# Exploring an antibody interface with a bacilliredoxin

The target, a bacterial BrxA/BrxB family bacilliredoxin: MYPTEMTDPIRDEVRAMGMTEATTPAAVTAAVSQPGATLVFVNSICGCAAGGARPGLAKALADSPKKPRVVTVFAGVDREATAAARGQFPEYPPSSPSAALLKDGEVVWFLHRHQIEGRRPEQIAQAFQQAFAAHC

The starting antibody Fv: VH: QLQLQESGPGLVKPSETLTLTCTVSGGSVSSTYVTWVWIRQPPGKGLEWIGHIDDDGNTDYNPSLKSRVTVSVDTSKNQFSLKLNSVAATDTALYYCARSKYDKEDVKIDIWGQGTLVTVSS VL: QSALTQPASVSGSPGQSITISCTGTSSDIGVYNFVSWYQQHPGKAPELMIYKVSNRPSGVSDRFSGSKSGNTASLTISGLQAEDEADYYCSSVLSDAAWVFGGGTKLTVL

Predicted starting complex, target first:
Amino acid sequence: MYPTEMTDPIRDEVRAMGMTEATTPAAVTAAVSQPGATLVFVNSICGCAAGGARPGLAKALADSPKKPRVVTVFAGVDREATAAARGQFPEYPPSSPSAALLKDGEVVWFLHRHQIEGRRPEQIAQAFQQAFAAHC
Amino acid sequence: QLQLQESGPGLVKPSETLTLTCTVSGGSVSSTYVTWVWIRQPPGKGLEWIGHIDDDGNTDYNPSLKSRVTVSVDTSKNQFSLKLNSVAATDTALYYCARSKYDKEDVKIDIWGQGTLVTVSS
Amino acid sequence: QSALTQPASVSGSPGQSITISCTGTSSDIGVYNFVSWYQQHPGKAPELMIYKVSNRPSGVSDRFSGSKSGNTASLTISGLQAEDEADYYCSSVLSDAAWVFGGGTKLTVL
């Protein structure tokens, strides 16, 4: 895994946003088995997660009247949990950061890294907000 | 022992796309706890980090190049690649591929290729 | 993303100790302990000399040492030898996993 000096502040950030960190395959399975809407956020140490995806998701969670539970897996850090999460949406190529919105265990929406990279947090927030309005 | 070798064109015209490939030998591009790195050095100048891709596919890029750069891995060829769009004279440099290792305590760039010179000229 | 600041050149005589500084900010050198130093002889690829501020890779002489105070890292070469004449670069890792290099220092051995 990456150095804990780099990853600990990022874990603090996602916990402060109200995300549940899944660090094991069992925790992933438990989170996605819940009824209703669950967003699986594939977290990353990279700049487009730090400057785009996390701020964008934070804004969407703050601004949306309807929103899912959020579980996050840390790509490159919690490798087994990340693999388990990606097993829930195998039709989508692996990428990080990324997000899958599941409703009652089925993928209803996906945001790939290429839809995050190069975008401003406000644009990314809008993508999340639209998905929340449509499926939550 | 792990070795890295850059390959690609030595001359590229302005506004075209530069593509470089790094061939990994004595090891696998799919190795865990590594990051595959591109760095360049303009003639007579210092080192500039371009970007990298880790073993989970996480990429990061220099903000000054981010809009034009892509780093990717081809596991079937045991290679990783740099794509730099819309090149200009200021992209003339010696280009290095490199490996970074990371663990719970450390991150360091410990292996470098020999470098390949790319000239951007009409 | 500005380069880390290094002196353009330093010089010393054989047997002396010299120090090369690398100054950044609280967002790079000051945020983590992932400072590295690279030696580059003319026409050659850079080679890792120091990582994590003060650690030497296997095969690097104990004449090379590193330290950090606040936003400034230092490379010290004791017992200066002719083969130490090279360019030296520092590097740091940023909070978003980016890398940044110093501008480089040319060491001349007189």

Antibody residues are marked HC (heavy chain) or LC (light chain), and residues without a chain label belong to the target. Numbering runs sequentially along each chain.

The site includes the target's N-terminal stretch, M1 to M6, met mainly by CDR-H3 and the LC. CDR-H2 faces more polar ground: S44 to G47, the loop residue S96, and the helical arginines R79, R86 and R113.

All structures and outcomes here come from computational prediction, not measurement. Each mutant is made from, and compared with, the best design so far, called the template.

## 1. HC position 59

What happens when HC T59E adds an acidic side chain to CDR-H2?

The modelled interface improves, and this mutant becomes the template. The threonine hydrogen-bonds to R113 through its backbone and side chain. Glutamate keeps the backbone bond and rests against the arginine, whose positive charge probably suits it. Nearby contacts also shift: HC D56 gains backbone hydrogen bonds to R86 and S96, and HC T32 meets R79, while HC N58 loses its bond to S96.

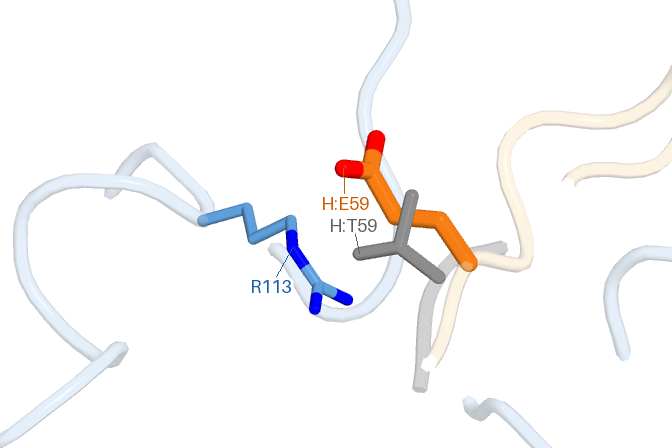
HC T59E beside R113, with the old side chain in gray, the new one in orange and the target in blue. Throughout, dashed lines are the polar contacts of just the one model drawn; the text counts only contacts that most of the models share.

## 2. HC position 54

How does HC D54N, an amide for an acid of similar shape, affect CDR-H2?

The mutant ranks worse. Either residue hydrogen-bonds to Y2, so the direct contact does not explain the result. The losses lie elsewhere: HC T32 leaves R79, the HC D56 backbone releases S96, and HC K104 no longer packs against T4.

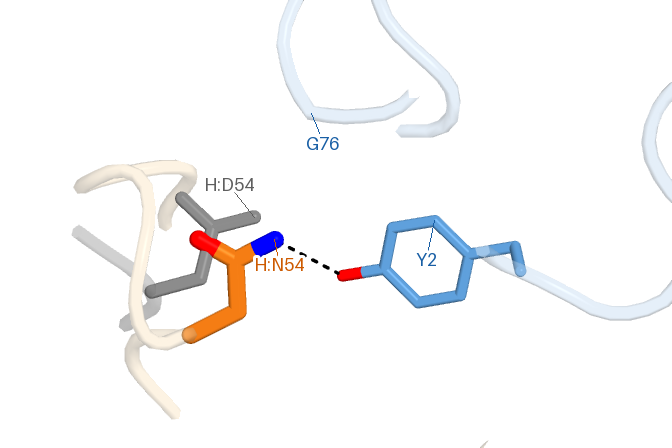
HC D54N with target Y2 and G76.

## 3. HC position 104

What does the proline of HC K104P do in CDR-H3?

Its predicted effect is negative. The lysine lies against M1 and T4, and its backbone hydrogen-bonds to that of T4. With proline, the antibody docks differently, placing this position against H112, H114 and Q115. Proline restricts the backbone and lacks an amide hydrogen, so it may disrupt the pairing with the target's N-terminal stretch.

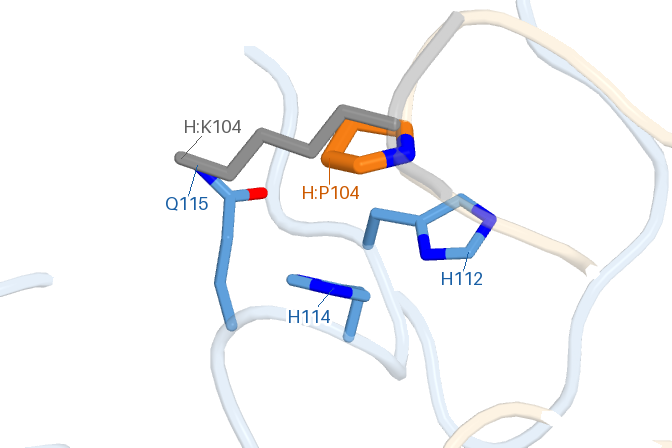
HC K104P with target H112, H114 and Q115, the earlier antibody superimposed on the new pose.

## 4. HC position 56

How does CDR-H2 respond to the branched, nonpolar side chain of HC D56V?

The mutation is computed to be unfavorable. Aspartate sits against A75 and G76, hydrogen-bonds to the G76 backbone and forms a salt bridge with R86. Valine preserves the packing and its own backbone bonds to R86 and S96, but cannot replace the carboxylate's polar interactions. Their loss is the likely cost.

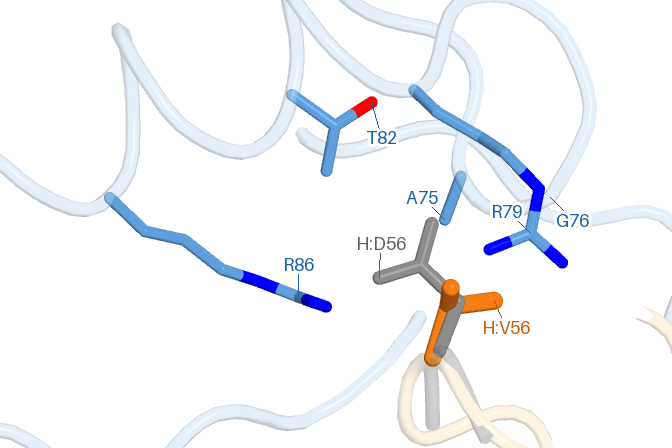
HC D56V among target A75, G76, R79, T82 and R86.

## 5. HC position 58

What follows when HC N58H exchanges an amide for an imidazole ring?

The modelled interface deteriorates sharply. Asparagine hydrogen-bonds to S44 and the backbone of A75, linking separate target loops. The mutant cannot be placed reliably on the target, so its contacts are unknown. Perhaps the larger ring cannot fit while making those bonds.

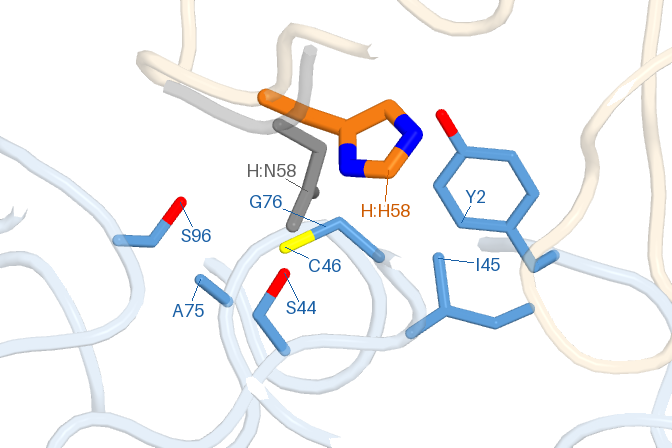
HC N58H with target Y2, S44, I45, C46, A75, G76 and S96.

## 6. HC position 56 again

What does leucine, a carbon larger than valine, bring in HC D56L?

This mutant ranks far worse than the template. No dependable binding arrangement emerges to compare with the aspartate's. Like valine, leucine cannot form the salt bridge to R86 or the side-chain bond to G76, and its extra bulk may add crowding.

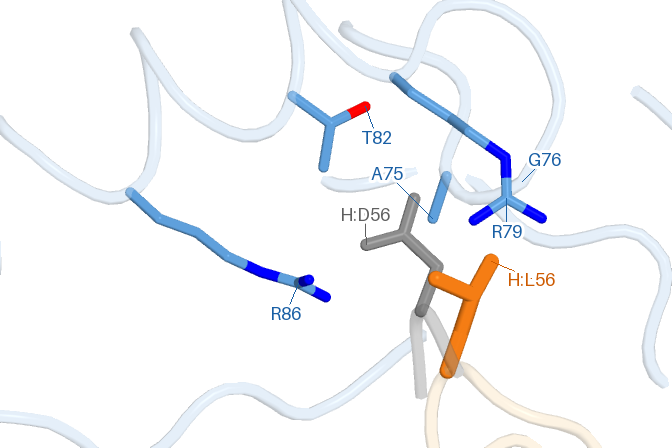
HC D56L among target A75, G76, R79, T82 and R86.

## 7. HC position 102

What comes of enlarging an aromatic side chain in CDR-H3 with HC Y102W?

The mutation is predicted to boost binding, and it joins HC T59E in the template. Tyrosine packs against M1 and Y2. Tryptophan spreads across Y2, P3 and M6, while its backbone hydrogen-bonds to that of M1. The broader ring plausibly covers this largely nonpolar patch more fully. The LC gains contacts too, with LC D96 reaching C46 and LC A97 reaching Y2.

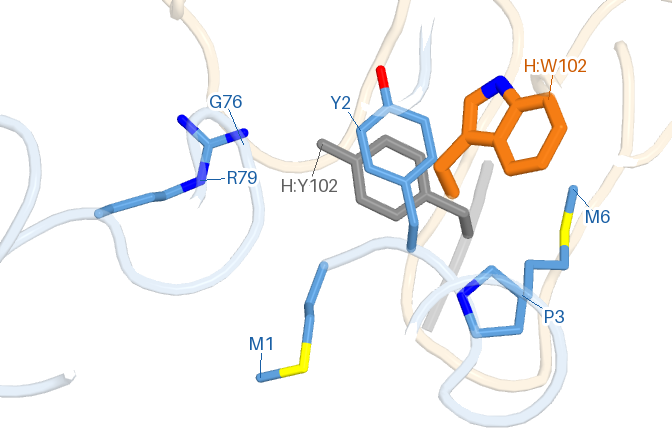
HC Y102W with target M1, Y2, P3, M6, G76 and R79.

## 8. HC position 35

Does it matter if HC T35S removes a methyl group from CDR-H1?

The predicted effect is about neutral, and the template keeps its threonine. Both residues only graze Y2, which suggests that the methyl contributes little to the interface.

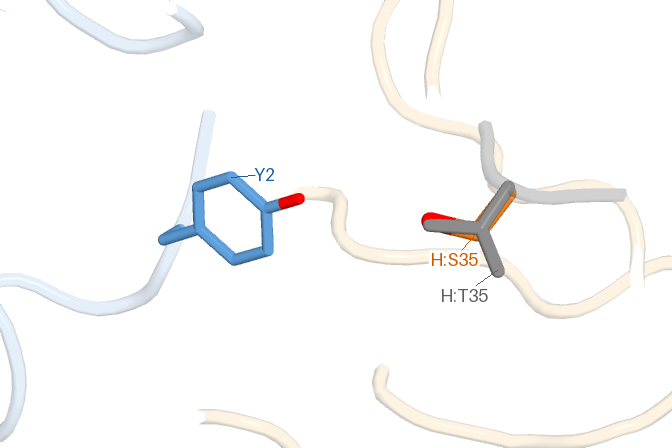
HC T35S near target Y2.

## 9. LC position 94

How does CDR-L3 take LC L94I, a swap between isomers?

The mutation is computed to be highly unfavorable. Leucine makes only glancing contact with M6. In the mutant, the antibody sits differently and isoleucine just brushes P94. Such faint contacts do not explain so large an effect, though branching closer to the backbone might alter the loop's shape.

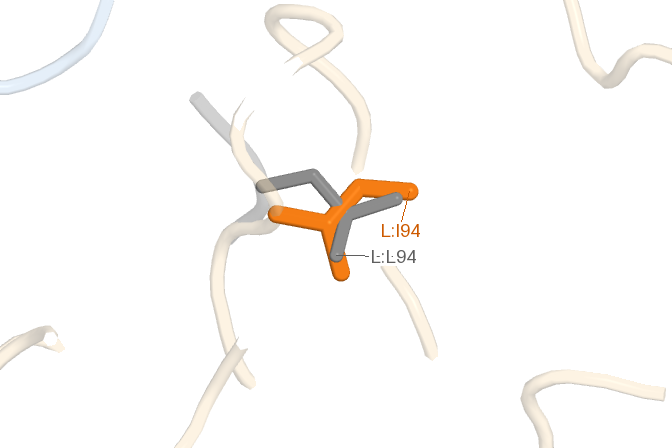
LC L94I, with the earlier antibody superimposed on the new pose and no target residue near enough to draw.

## 10. LC position 96

What happens when LC D96N removes a negative charge from CDR-L3?

The mutant ranks better and becomes the template. Aspartate lies against C46 and G47, whereas asparagine keeps only C46, so added contact cannot account for the gain. A neutral amide may be easier than a carboxylate to shield from water beside these uncharged residues.

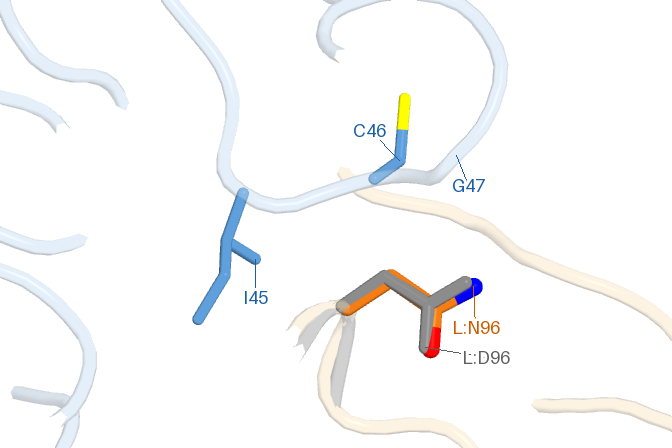
LC D96N beside target I45, C46 and G47.

## 11. HC position 60

And what does the same exchange do in CDR-H2, as HC D60N?

The ranking is essentially unchanged, so aspartate stays. Either side chain touches C46 and hydrogen-bonds to the G47 backbone, suggesting that the charge is dispensable here. Nearby, hydrogen bonding to S96 passes from HC D56 to HC G57 and HC N58.

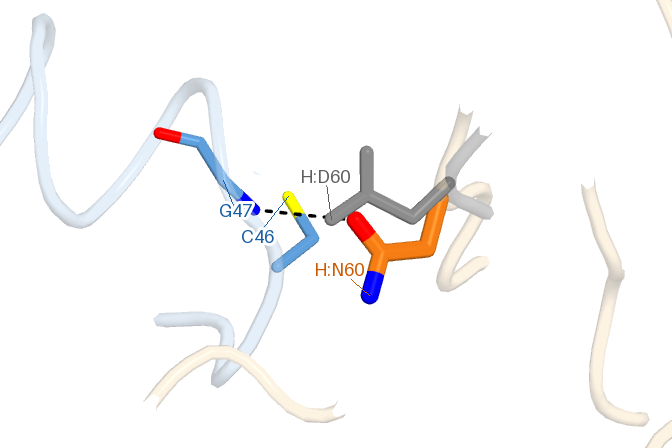
HC D60N beside target C46 and G47.

## 12. LC position 32

What is the effect of LC Y32N, which trades a CDR-L1 ring for a small amide?

It is predicted to diminish binding. Tyrosine leans on the helical residues E5 and M6, while asparagine finds no lasting contact, probably because it is too short. LC N96 also loses touch with C46.

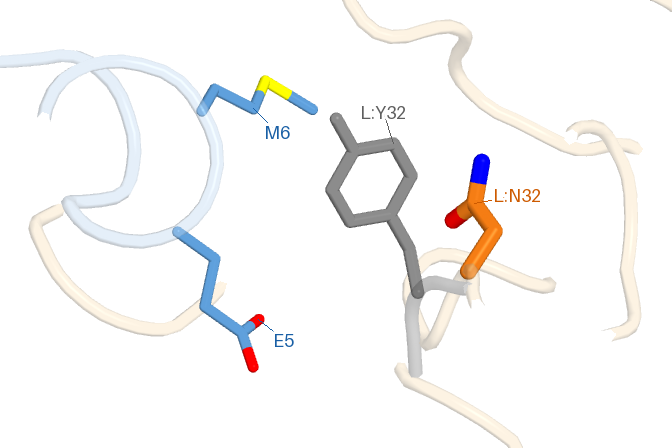
LC Y32N with target E5 and M6.

## 13. LC position 93

How does a longer hydrophobic side chain fare in CDR-L3, with LC V93L?

The modelled interface deteriorates. Leucine touches M6 just as valine does, but HC W102 loses M6, LC A97 loses Y2 and LC N96 loses C46. The added volume seems to disturb the neighbors' packing.

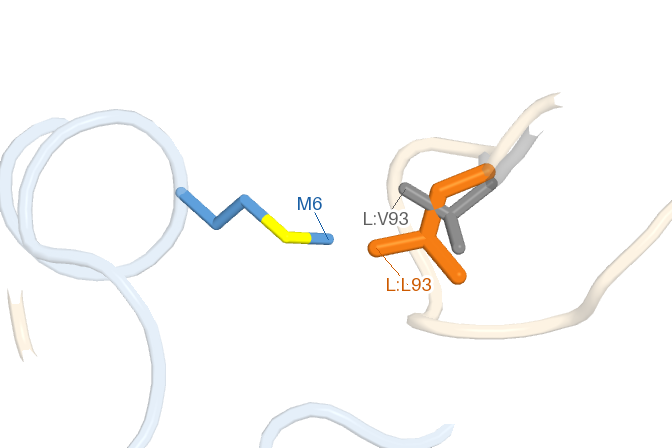
LC V93L next to target M6.

## 14. LC position 97

What if LC A97K puts a long, positively charged side chain into CDR-L3?

The predicted effect is strongly negative. Lysine retains alanine's packing against Y2 and I45 and adds a hydrogen bond to Y2, while HC N58 gains one to R113. However, HC D56 loses its A75 packing and its bond to G76, and HC T32 leaves R79. Accommodating lysine may shift the HC on the target.

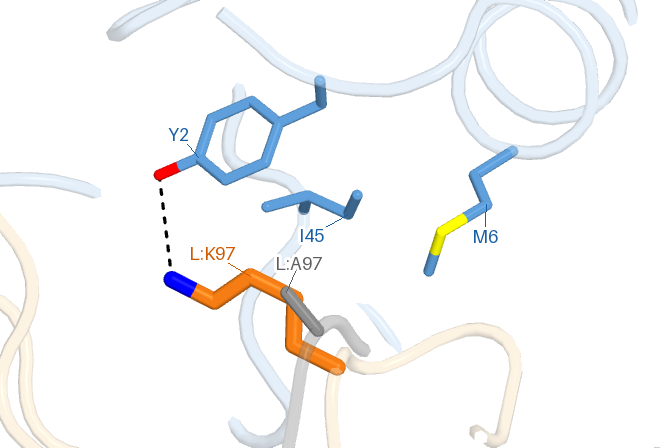
LC A97K with target Y2, M6 and I45.

## 15. HC position 60 again

What does an aromatic ring do in CDR-H2, introduced by HC D60Y?

The mutant ranks far worse. Tyrosine keeps the C46 contact, reaches I45 and hydrogen-bonds to Y2, but gives up aspartate's bond to the G47 backbone. HC D56 also loses its A75 packing and its backbone bonds to R86 and S96. Since asparagine is tolerated here, bulk and the missing G47 bond are likelier causes than the lost charge.

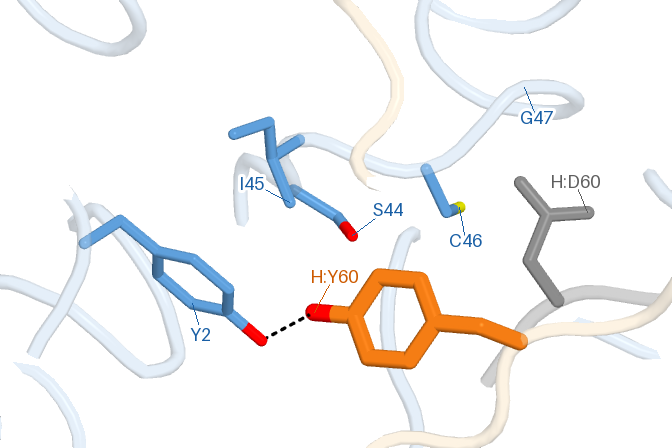
HC D60Y with target Y2, S44, I45, C46 and G47.

## The resulting design

The best design carries HC T59E + HC Y102W + LC D96N: VH: QLQLQESGPGLVKPSETLTLTCTVSGGSVSSTYVTWVWIRQPPGKGLEWIGHIDDDGNEDYNPSLKSRVTVSVDTSKNQFSLKLNSVAATDTALYYCARSKWDKEDVKIDIWGQGTLVTVSS VL: QSALTQPASVSGSPGQSITISCTGTSSDIGVYNFVSWYQQHPGKAPELMIYKVSNRPSGVSDRFSGSKSGNTASLTISGLQAEDEADYYCSSVLSNAAWVFGGGTKLTVL

It ranks far better than the starting antibody, and its interface is predicted with confidence. In this model, HC E59 forms a salt bridge with R113, although it also lies near the like-charged E117.

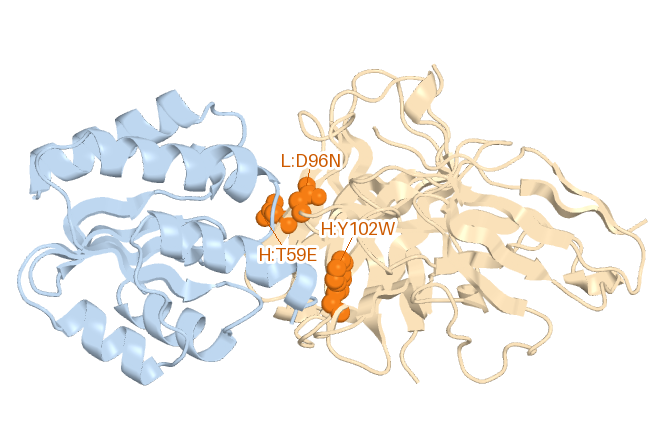
The final complex, with the target in pale blue, the antibody in pale orange and the mutated side chains as orange spheres.

## What this target wants from a binder

Around the target's arginines, the predictions favor an acidic CDR-H2: HC D55 for R79, HC D56 for R86 and HC E59 for R113. They also favor compact hydrogen-bonding residues, with asparagine at HC 58 for S44 and A75, and aspartate or asparagine at HC 60 for G47.

Along the N-terminal stretch, the models prefer aromatic cover, with tryptophan at HC 102 and tyrosine at LC 32, alongside the unvaried HC Y33 and LC F34. HC K104 supplies backbone pairing with T4. CDR-L3 does best with small nonpolar residues at LC 93 and LC 97, leucine at LC 94 and a neutral amide at LC 96.

The predictions argue against nonpolar replacements at HC 56, proline at HC 104, a small amide at LC 32, and larger side chains at HC 58, HC 60, LC 93 or LC 97, even where these add local contacts. Conservative swaps also deserve caution, as both HC D54N and LC L94I are computed to be unfavorable.